# A minibinder on the exposed strand of an FkbM-domain protein

The target is the methyltransferase FkbM domain-containing protein from *Panagrolaimus*, possibly one domain of the full protein. The binder is a minibinder of 70 residues.

Target sequence: MGRYDEDKVFLPLKTTFNQSKCTWLTVGIGGDDDVEKAFKEKYPKCQIFGIEASPDQYANFEKYGTVIPYGVGVTSENVTLTVRKIERYHNETIKVFAFSELLDNFVKSRLVHYMTIDIEGFEFGILEALLPSKKLYKEGITLCQVSFKAS

Starting binder sequence: QDDDTVRVTIQRDLETGRYSILIENPSKNGDGSSILDVFARFLPRLREGNIVIIDARLRDGKFYIDFRPV

Predicted starting complex, target first:
């Protein structure tokens, strides 16, 4: 019998879902849409969203789904980053939006069936806040599957 | 190639409220050392989260953890 490799980026859900109501969320597109392309081929009716603040990191994501063009955090806040432009280092402040706010405004649901998250180390604060009894969990955000890199 | 990348997948069963964690190295299927190292870093965070570990097992070069909230 044919063997199916379960090392792929996404797994069958533990919960039954209606494909027409299925939601995939990429947090941090990062210029790579390979896994989203594979997911769309398997579940063509699922809706795909990608949170990415930098337009040069969208890849071909807009062919498969909707880009949410903002930064994301546990709460809405201004984040100051040190960047180098042309001749000098500058501090740049960017606005990040609460995860619940982005879900409500763009996804229109706090239930996400599949999520991948890679935002250069900031994902761990969001992941911790999704644990039982933590802030994002208490806000009713439900994820059926979350995948991320650990190094 | 990213041979040292370990991937963590967390699933929630909405009917039971239970969570499953899978820790794997997709590029080095069967290499347990990096997987166990990630679990060792992950374990203290789980213990801080008011959770009960139901089972933890190594199977086919992948590490599985089941837990539930207190």
């Amino acid at each position: 019998m044919g063997r199916y490799d379960e090392d792929k980026v996404f797994l069958p859900l533990k919960t039954t879902f209606n494909q027409s109501k299925c939601t995939w969320l990429t947090v941090g597109i990062g210029g790579d849409d390979d896994v989203e392309k594979a997911f769309k081929e398997k579940y063509p009716k699922c809706q795909i969203f990608g949170i990415e603040a930098s337009p040069d990191q969208y890849a071909n994501f807009e062919k498969y789904g909707t880009v949410i063009p903002y930064g994301v955090g546990v709460t809405s806040e201004n984040v100051t980053l040190t960047v180098r432009k042309i001749e000098r280092y500058h501090n740049e402040t960017i606005k990040v939006f609460a995860f619940s706010e982005l879900l409500d405004n763009f996804v229109k649901s706090r239930l996400v069936h599949y999520m991948t998250i890679d935002i250069e180390g900031f994902e761990f604060g969001i992941l911790e806040a999704l644990l039982p009894s933590k802030k994002l969990y208490k806000e009713g955000i439900t994820l059926c599957q979350v995948s991320f890199k650990a190094s | 190639q990213d041979d040292d990348t370990v991937r963590v997948t967390i699933q929630r069963d909405l009917e039971t409220g239970r969570y499953s964690i899978l820790i794997e190295n997709p590029s080095k299927n069967g290499d347990g050392s990096s997987i166990l190292d990630v679990f060792a870093r992950f374990l203290p965070r789980l213990r801080e989260g008011n959770i009960v570990i139901i089972d933890a097992r190594l199977r086919d070069g992948k590490f599985y953890i089941d837990f539930r909230p207190v």

## The site and the starting design

Every structure, rise, fall and tie described here is a computational estimate; nothing has been measured, and whether any of these designs binds is unknown.

The site centres on a target strand, Gln145 to Ala150. Strand 1 of the binder lies along it, and the two backbones hydrogen-bond at binder Val6 with target Ala150, Val8 with Phe148, Ile10 with Val146 and Arg12 with Cys144. Between these, binder side chains reach outward: Arg7 hydrogen-bonds to target Ser147, Thr9 packs on Leu11 and Gln145, and Gln11 packs on Lys14 and Gln145 while hydrogen-bonding to the latter. Binder Leu14 follows the strand and settles on target Thr15, Thr142 and Cys144. Helix 1 of the binder covers a second region, with Phe42 on target Phe148 and Arg45 close to Glu128. At the margin, binder Tyr19 and Pro69 rest on target Pro132.

Each candidate below carries its mutations on top of the working design, which is the best-ranked design up to that point.

## The strand edge

One candidate combines Val6→Ile in strand 1 with Lys62→Gln in strand 4. It ranks far lower than the starting design, which remains the working design. Ile6 keeps the backbone hydrogen bond with target Ala150, and residue 62 has no steady target contact in either form. Elsewhere, binder Arg41 loses its hydrogen bond to the backbone of target Ser151. These contacts are too little changed to explain so large a drop.

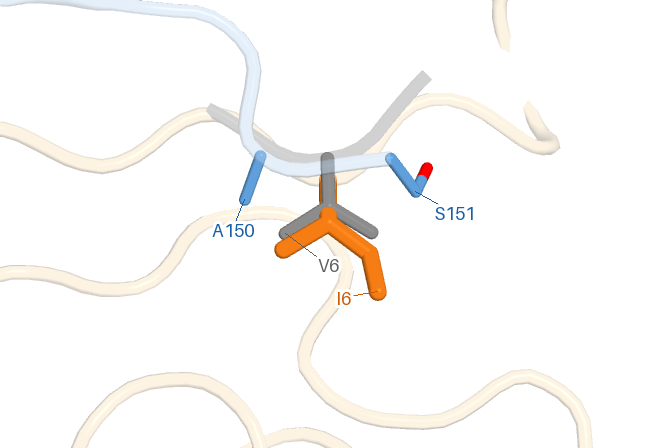
Binder mutation Val6→Ile beside target Ala150 and Ser151, with the old side chain in gray, the new one in orange and the target's residues in blue. The close-ups each come from a single predicted structure, whose polar contacts are dashed; the text goes by what most predictions agree on, which may be fewer bonds.

The next candidate carries Val6→Met and Thr9→Asn, both in strand 1. Predicted affinity decreases sharply, and neither mutation is kept. Met6 preserves the backbone pairing with target Ala150. Asn9 stays on target Leu11 and Gln145, and adds packing on Val9 and hydrogen bonds to the Val9 backbone, Gln145 and Ser147. Meanwhile, binder Arg7 loses Ser147, Gln11 exchanges its Gln145 hydrogen bond for one to the Pro12 backbone, and Val38 leaves Ala150. Extra polar contacts at residue 9 evidently do not guarantee a better rank, but the contacts do not show which mutation does the harm.

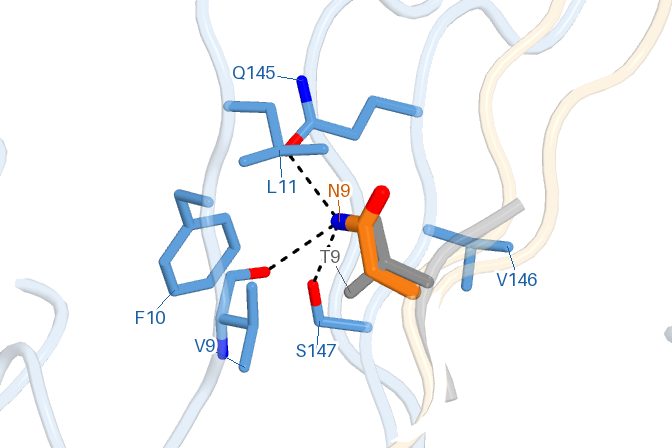
Binder mutation Thr9→Asn among target residues Val9, Phe10, Leu11, Gln145, Val146 and Ser147.

Ile10→Val and Gln11→Glu, neighbours in the same strand, come next. This candidate also ranks far lower, and the working design stands. Before the change, Ile10 packs on target Phe148 and pairs with the Val146 backbone, while Gln11 sits against Lys14 and Gln145. Afterwards the model no longer places the binder with confidence, so there are no new contacts to compare. Charge alone offers no ready explanation, since a negative Glu11 near a positive Lys14 might be expected to help.

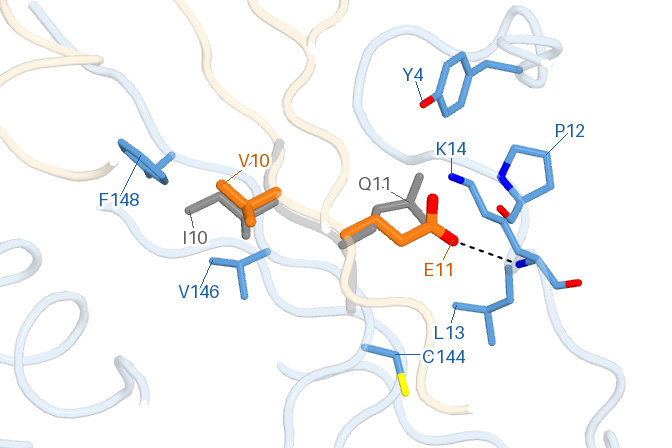
Binder mutations Gln11→Glu and Ile10→Val with target residues Tyr4, Pro12, Leu13, Lys14, Cys144, Val146 and Phe148.

In another candidate, Arg7→Phe in strand 1 is joined by Glu24→Asn in strand 2. Its predicted affinity falls by a large margin, and the mutations are dropped. Arg7 had hydrogen-bonded to target Ser147; Phe7 instead lies against target Asp7, Lys8 and Lys149. Residue 24 only grazes the target, near Lys8 before and Val9 after. Binder Thr9 gains hydrogen bonds to Ser147 and the Val9 backbone, but Val38 and Arg41 lose their contacts with Ala150 and Ser151. A plausible reason for the drop is that an apolar aromatic ring is a poor match for such charged surroundings.

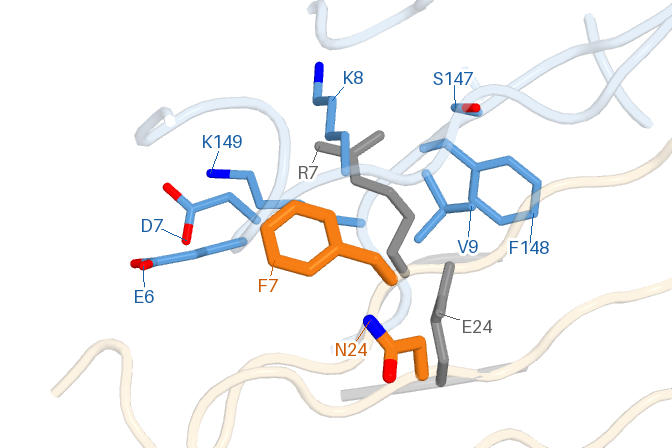
Binder mutations Arg7→Phe and Glu24→Asn with target residues Glu6, Asp7, Lys8, Val9, Ser147, Phe148 and Lys149.

## The helix face and the middle of the strand

Attention moves to helix 1 of the binder with Phe42→Ile and Arg45→Met. This candidate ranks higher, and both mutations enter the working design. Phe42 had packed on target Phe148, whereas Ile42 has no steady contact in this model. Arg45 had only skimmed Glu128; Met45 packs on both Leu127 and Glu128. Binder Ile51 also comes to rest on target Pro132. The gain may owe something to methionine's apolar side chain meeting Leu127, though the two mutations are not tested apart.

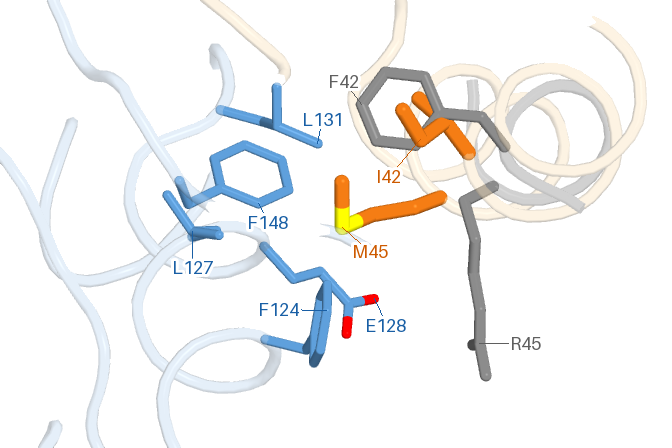
Binder mutations Arg45→Met and Phe42→Ile with target residues Phe124, Leu127, Glu128, Leu131 and Phe148.

Val8→Phe, in strand 1, is then paired with Ile51→Met in strand 3. The candidate ranks lower, and the working design is unchanged. Phe8 keeps its backbone hydrogen bond and its packing on target Phe148, and extends to Ala150; Met51 still packs on Pro132. Binder Arg12 even gains a hydrogen bond to target Tyr137, while Met45 gives up Glu128. The larger ring may fit less comfortably than valine, but the contacts themselves do not account for the decline.

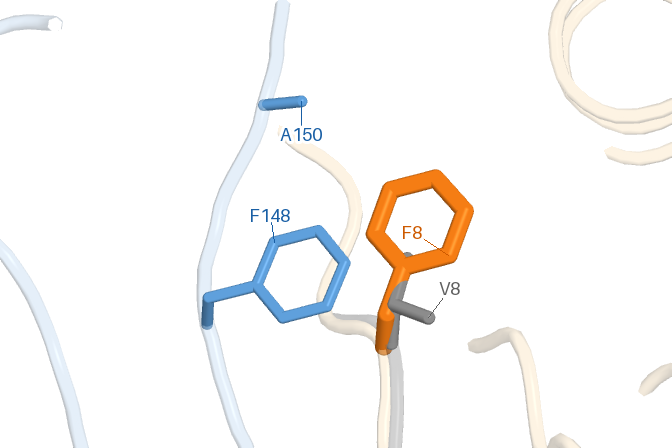
Binder mutation Val8→Phe beside target Phe148 and Ala150.

## The end of the strand and the loops

A candidate with Arg12→His at the end of strand 1 and Pro26→Leu in a loop ranks level with the working design, so neither change is carried forward. Residue 12 holds target Cys144 through its backbone, and His12 does the same. Pro26 has no steady contact, while Leu26 packs on target Lys149. The tie at residue 12 is unsurprising if the backbone hydrogen bond is what matters there.

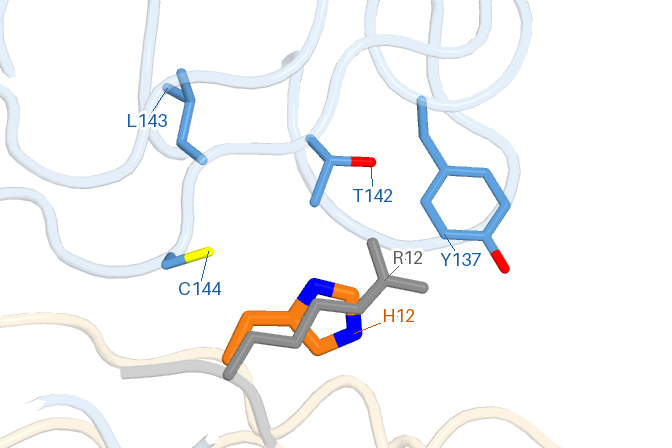
Binder mutation Arg12→His with target residues Tyr137, Thr142, Leu143 and Cys144.

Residue 12 changes again, this time as Arg12→Met, together with Leu14→Gln in the following loop. Predicted affinity decreases, and the working design holds its place. Met12 retains the Cys144 pairing and adds packing on target Thr142. Leu14 had packed on Thr15, Thr142 and Cys144 and made a backbone hydrogen bond to Thr15; Gln14 keeps only the packing on Thr142. Replacing an apolar side chain with a polar one probably weakens this packing, although Met12 cannot be cleared of blame.

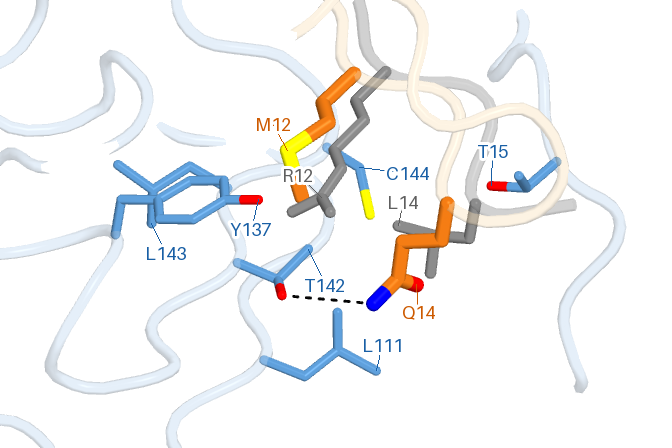
Binder mutations Leu14→Gln and Arg12→Met with target residues Thr15, Leu111, Tyr137, Thr142, Leu143 and Cys144.

Asp13→Asn, in strand 1, and Gly49→Ala, in the loop after helix 1, form the following candidate. It ranks higher, and both mutations join the working design. Asp13 had packed on target Lys14; Asn13 still does, and its side chain also hydrogen-bonds to the Lys14 backbone. Gly49 had merely brushed the stretch from Leu131 to Lys134, whereas Ala49 packs on Leu131. Nearby, binder Glu15 gains packing and a hydrogen bond at target Thr15. Alanine's small apolar side chain plausibly suits Leu131, but the gain belongs to the pair.

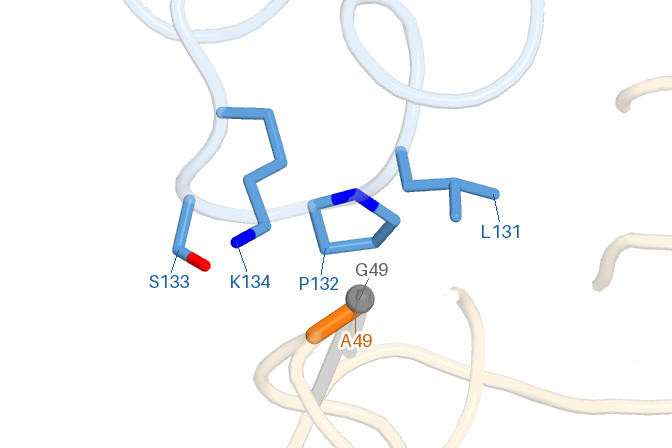
Binder mutation Gly49→Ala with target residues Leu131, Pro132, Ser133 and Lys134.

## Strand side chains and Arg7

With those changes in place, Thr9→Ile and Gln11→Asp are introduced together in strand 1. The result is a tie, and the working design is retained. Ile9 packs on target Leu11 and Gln145 just as threonine does, and Asp11 keeps both the packing on Lys14 and Gln145 and the hydrogen bond to Gln145. Binder Arg7 loses Ser147 but also moves away from the like-charged Lys149, and Val38 leaves Ala150. The preserved contacts at residues 9 and 11 fit the unchanged rank.

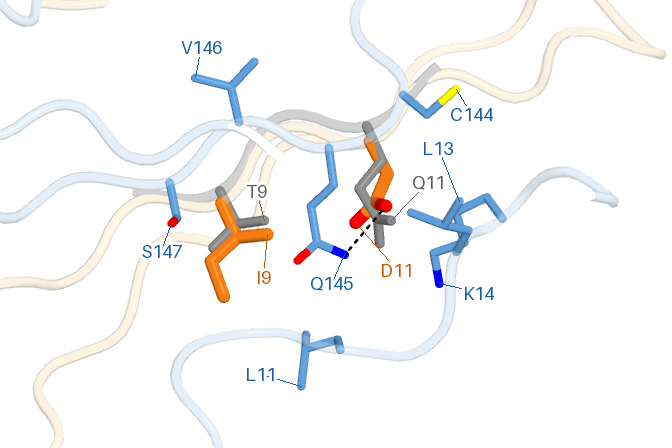
Binder mutations Gln11→Asp and Thr9→Ile with target residues Leu11, Leu13, Lys14, Cys144, Gln145, Val146 and Ser147.

The next mutations are Arg7→His in strand 1 and Pro69→Ile in strand 4. Here the candidate ranks lower, and the working design remains. His7 packs on target Lys149 without the hydrogen bond to Ser147, while Ile69 stays on Pro132. Losing Ser147 is not enough to explain the fall, because the preceding candidate lost it too and held its rank. The loss of apolar packing elsewhere is a likelier contributor: binder Ile10 leaves Val146, Tyr19 leaves Pro132 and Val38 leaves Phe124.

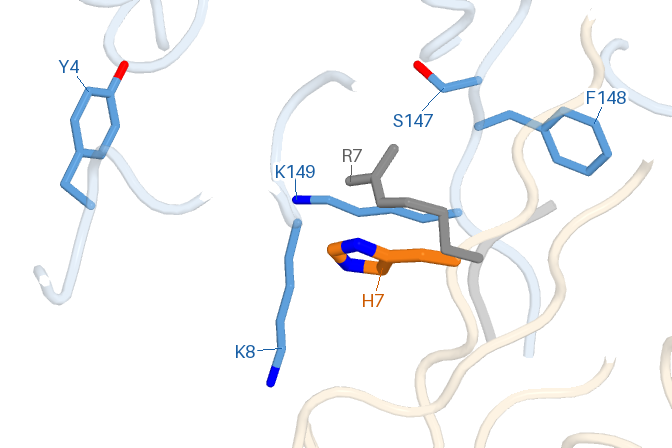
Binder mutation Arg7→His with target residues Tyr4, Lys8, Ser147, Phe148 and Lys149.

## Ile10 and the loop positions

Ile10→Val returns, now accompanied by Pro26→Leu. The candidate matches the working design in rank and does not replace it. In the current working design, Ile10 packs on target Leu127 and Val146; Val10 keeps Leu127 and the backbone pairing with Val146, giving up only the side-chain packing on the latter. Pro26 had packed on Tyr4, while Leu26 barely reaches Lys149. Arg7 and Val38 of the binder also lose Ser147 and Ala150. Valine, still apolar though smaller, appears adequate at residue 10.

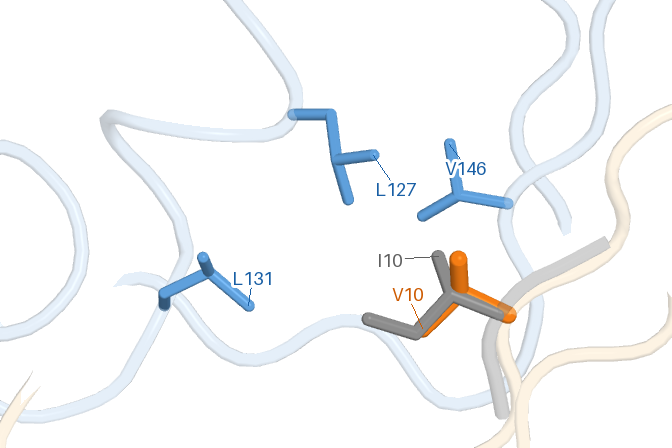
Binder mutation Ile10→Val with target residues Leu127, Leu131 and Val146.

Thr5→Glu, just before strand 1, is combined with the same Ile10→Val. Predicted affinity is essentially unchanged, and the working design persists. Glu5 packs on target Lys149, as Thr5 does, and Val10 again trades away only its packing on Val146. Binder Arg7 adds packing on target Val9 and Phe148. Opposite charges make glutamate reasonable beside Lys149, yet the rank shows no benefit.

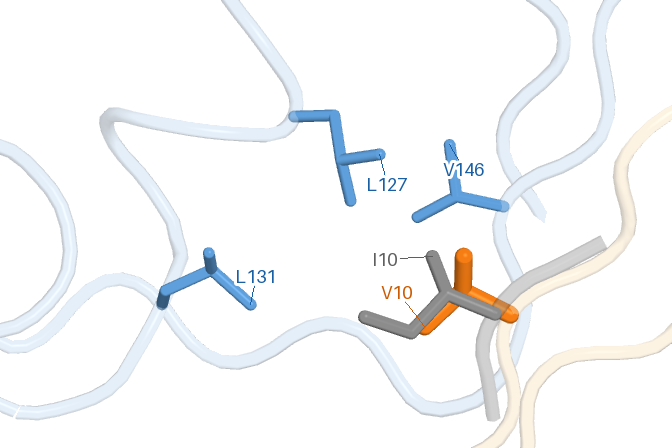
Binder mutation Ile10→Val in the Thr5→Glu background, with target residues Leu127, Leu131 and Val146.

## Strand 1 and its flanks

Thr9→Ile and Arg12→His, both seen before with other partners, now appear together. The candidate neither gains nor loses rank, and it is not carried forward. Both residues keep their contacts: Ile9 with target Leu11 and Gln145, His12 with the Cys144 backbone. Around them, binder Arg7 swaps Ser147 for the Asp7 backbone, Ile10 gains Phe148, and Leu14 loses its backbone hydrogen bond to Thr15. Gains and losses may simply offset one another.

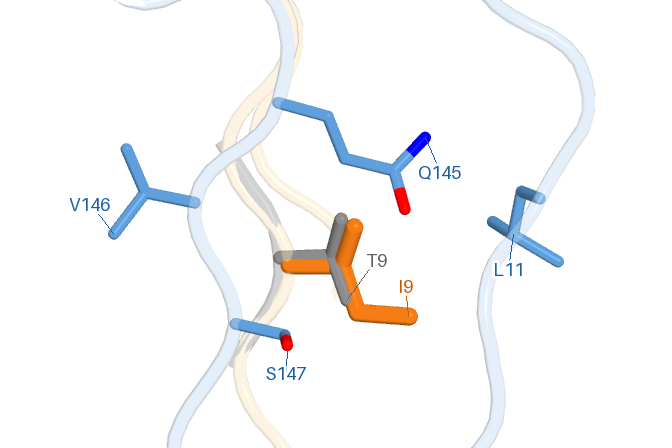
Binder mutation Thr9→Ile with target residues Leu11, Gln145, Val146 and Ser147.

Ile10→Val is next set beside Gln11→Asp. Once more the rank is about the same, and the working design stays. Val10 keeps target Leu127 and the Val146 backbone, and Asp11 keeps Lys14 and Gln145. Binder Arg7 turns from Lys149 to Asp7, a move toward opposite charge; Thr9 exchanges Leu11 for Ser147, and Ile42 loses Leu127.

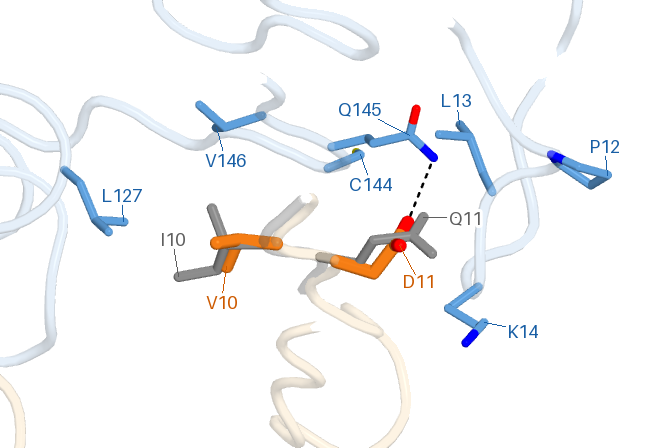
Binder mutations Gln11→Asp and Ile10→Val with target residues Pro12, Leu13, Lys14, Leu127, Cys144, Gln145 and Val146.

Another candidate joins Ile10→Val to Glu24→Gln in strand 2. It, too, draws level with the working design without displacing it. Glu24 has no steady contact, whereas Gln24 hydrogen-bonds to target Asp7, which neutral glutamine can approach without the repulsion expected of glutamate. Val10 behaves as before, and binder Met45 gains Leu127. The added contacts bring no predicted advantage.

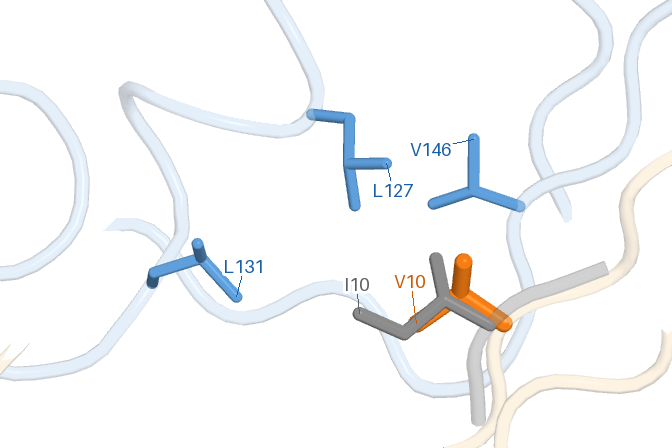
Binder mutation Ile10→Val in the Glu24→Gln background, with target residues Leu127, Leu131 and Val146.

Gln11→Asp and Glu15→Asp place shorter acids at the end of strand 1 and in the loop beyond. Predicted affinity holds steady, and the working design is kept. Asp11 reproduces glutamine's contacts with target Lys14 and Gln145. Glu15 had engaged Thr15 and the Thr16 backbone; Asp15 keeps the latter and hydrogen-bonds to the Thr16 side chain, but leaves Thr15. Binder Arg7 loses Ser147 again. The exchange of one threonine for the other is consistent with a tie.

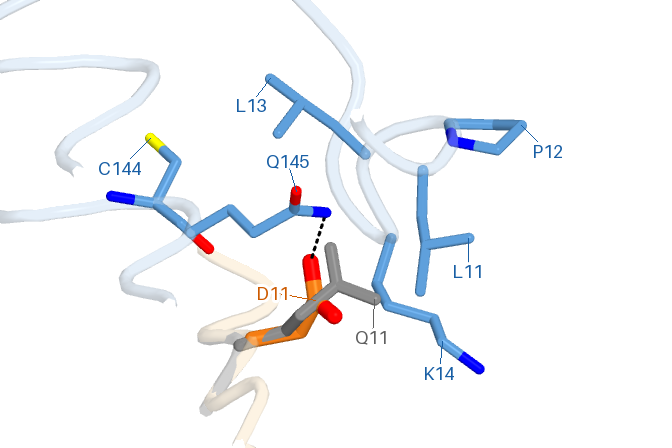
Binder mutation Gln11→Asp with target residues Leu11, Pro12, Leu13, Lys14, Cys144 and Gln145.

## The final design

The best design overall is therefore the starting sequence with Phe42→Ile, Arg45→Met, Asp13→Asn and Gly49→Ala. It ranks far higher than the starting design, and its interface is modelled with confidence.

Final binder sequence: QDDDTVRVTIQRNLETGRYSILIENPSKNGDGSSILDVFARILPMLREANIVIIDARLRDGKFYIDFRPV

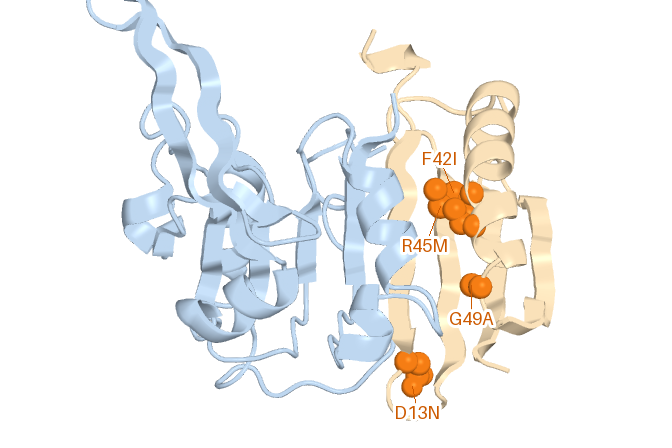
The whole final complex, with the target in pale blue, the binder in pale orange and the side chains that differ from the start as orange spheres.

## What this target wants from a binder

The predictions favor a binder strand paired with target residues 144 to 150, carried by the backbones of binder residues 6, 8, 10 and 12. Pairing alone is not sufficient: it survives in several candidates that rank lower. Valine is the safer choice at residues 6 and 8, since Ile6, Met6 and Phe8 appear only in candidates that fall, though always with a partner mutation. Residue 10 accepts isoleucine or valine.

Among the outward-facing positions, residue 9 accepts threonine or isoleucine, and residue 11 glutamine or aspartate. Asn9 and Glu11 are best avoided, with the caution that neither is tested alone. Arginine remains the preferred residue 7 over phenylalanine or histidine, but its hydrogen bond to target Ser147 seems dispensable. Residue 12 tolerates histidine; methionine is doubtful.

Beyond the strand, an apolar leucine at residue 14 suits target Thr15, Thr142 and Cys144, and a polar glutamine there is a risk. Asn13 and Ala49 are favored as a pair, as are Ile42 and Met45, which in the final model pack against the target helix around Phe124, Leu127 and Glu128. Small apolar side chains also suit the surface at Leu131 and Pro132. Finally, a new contact at the margin, such as Leu26 or Gln24 provides, is not by itself a reason to expect stronger binding.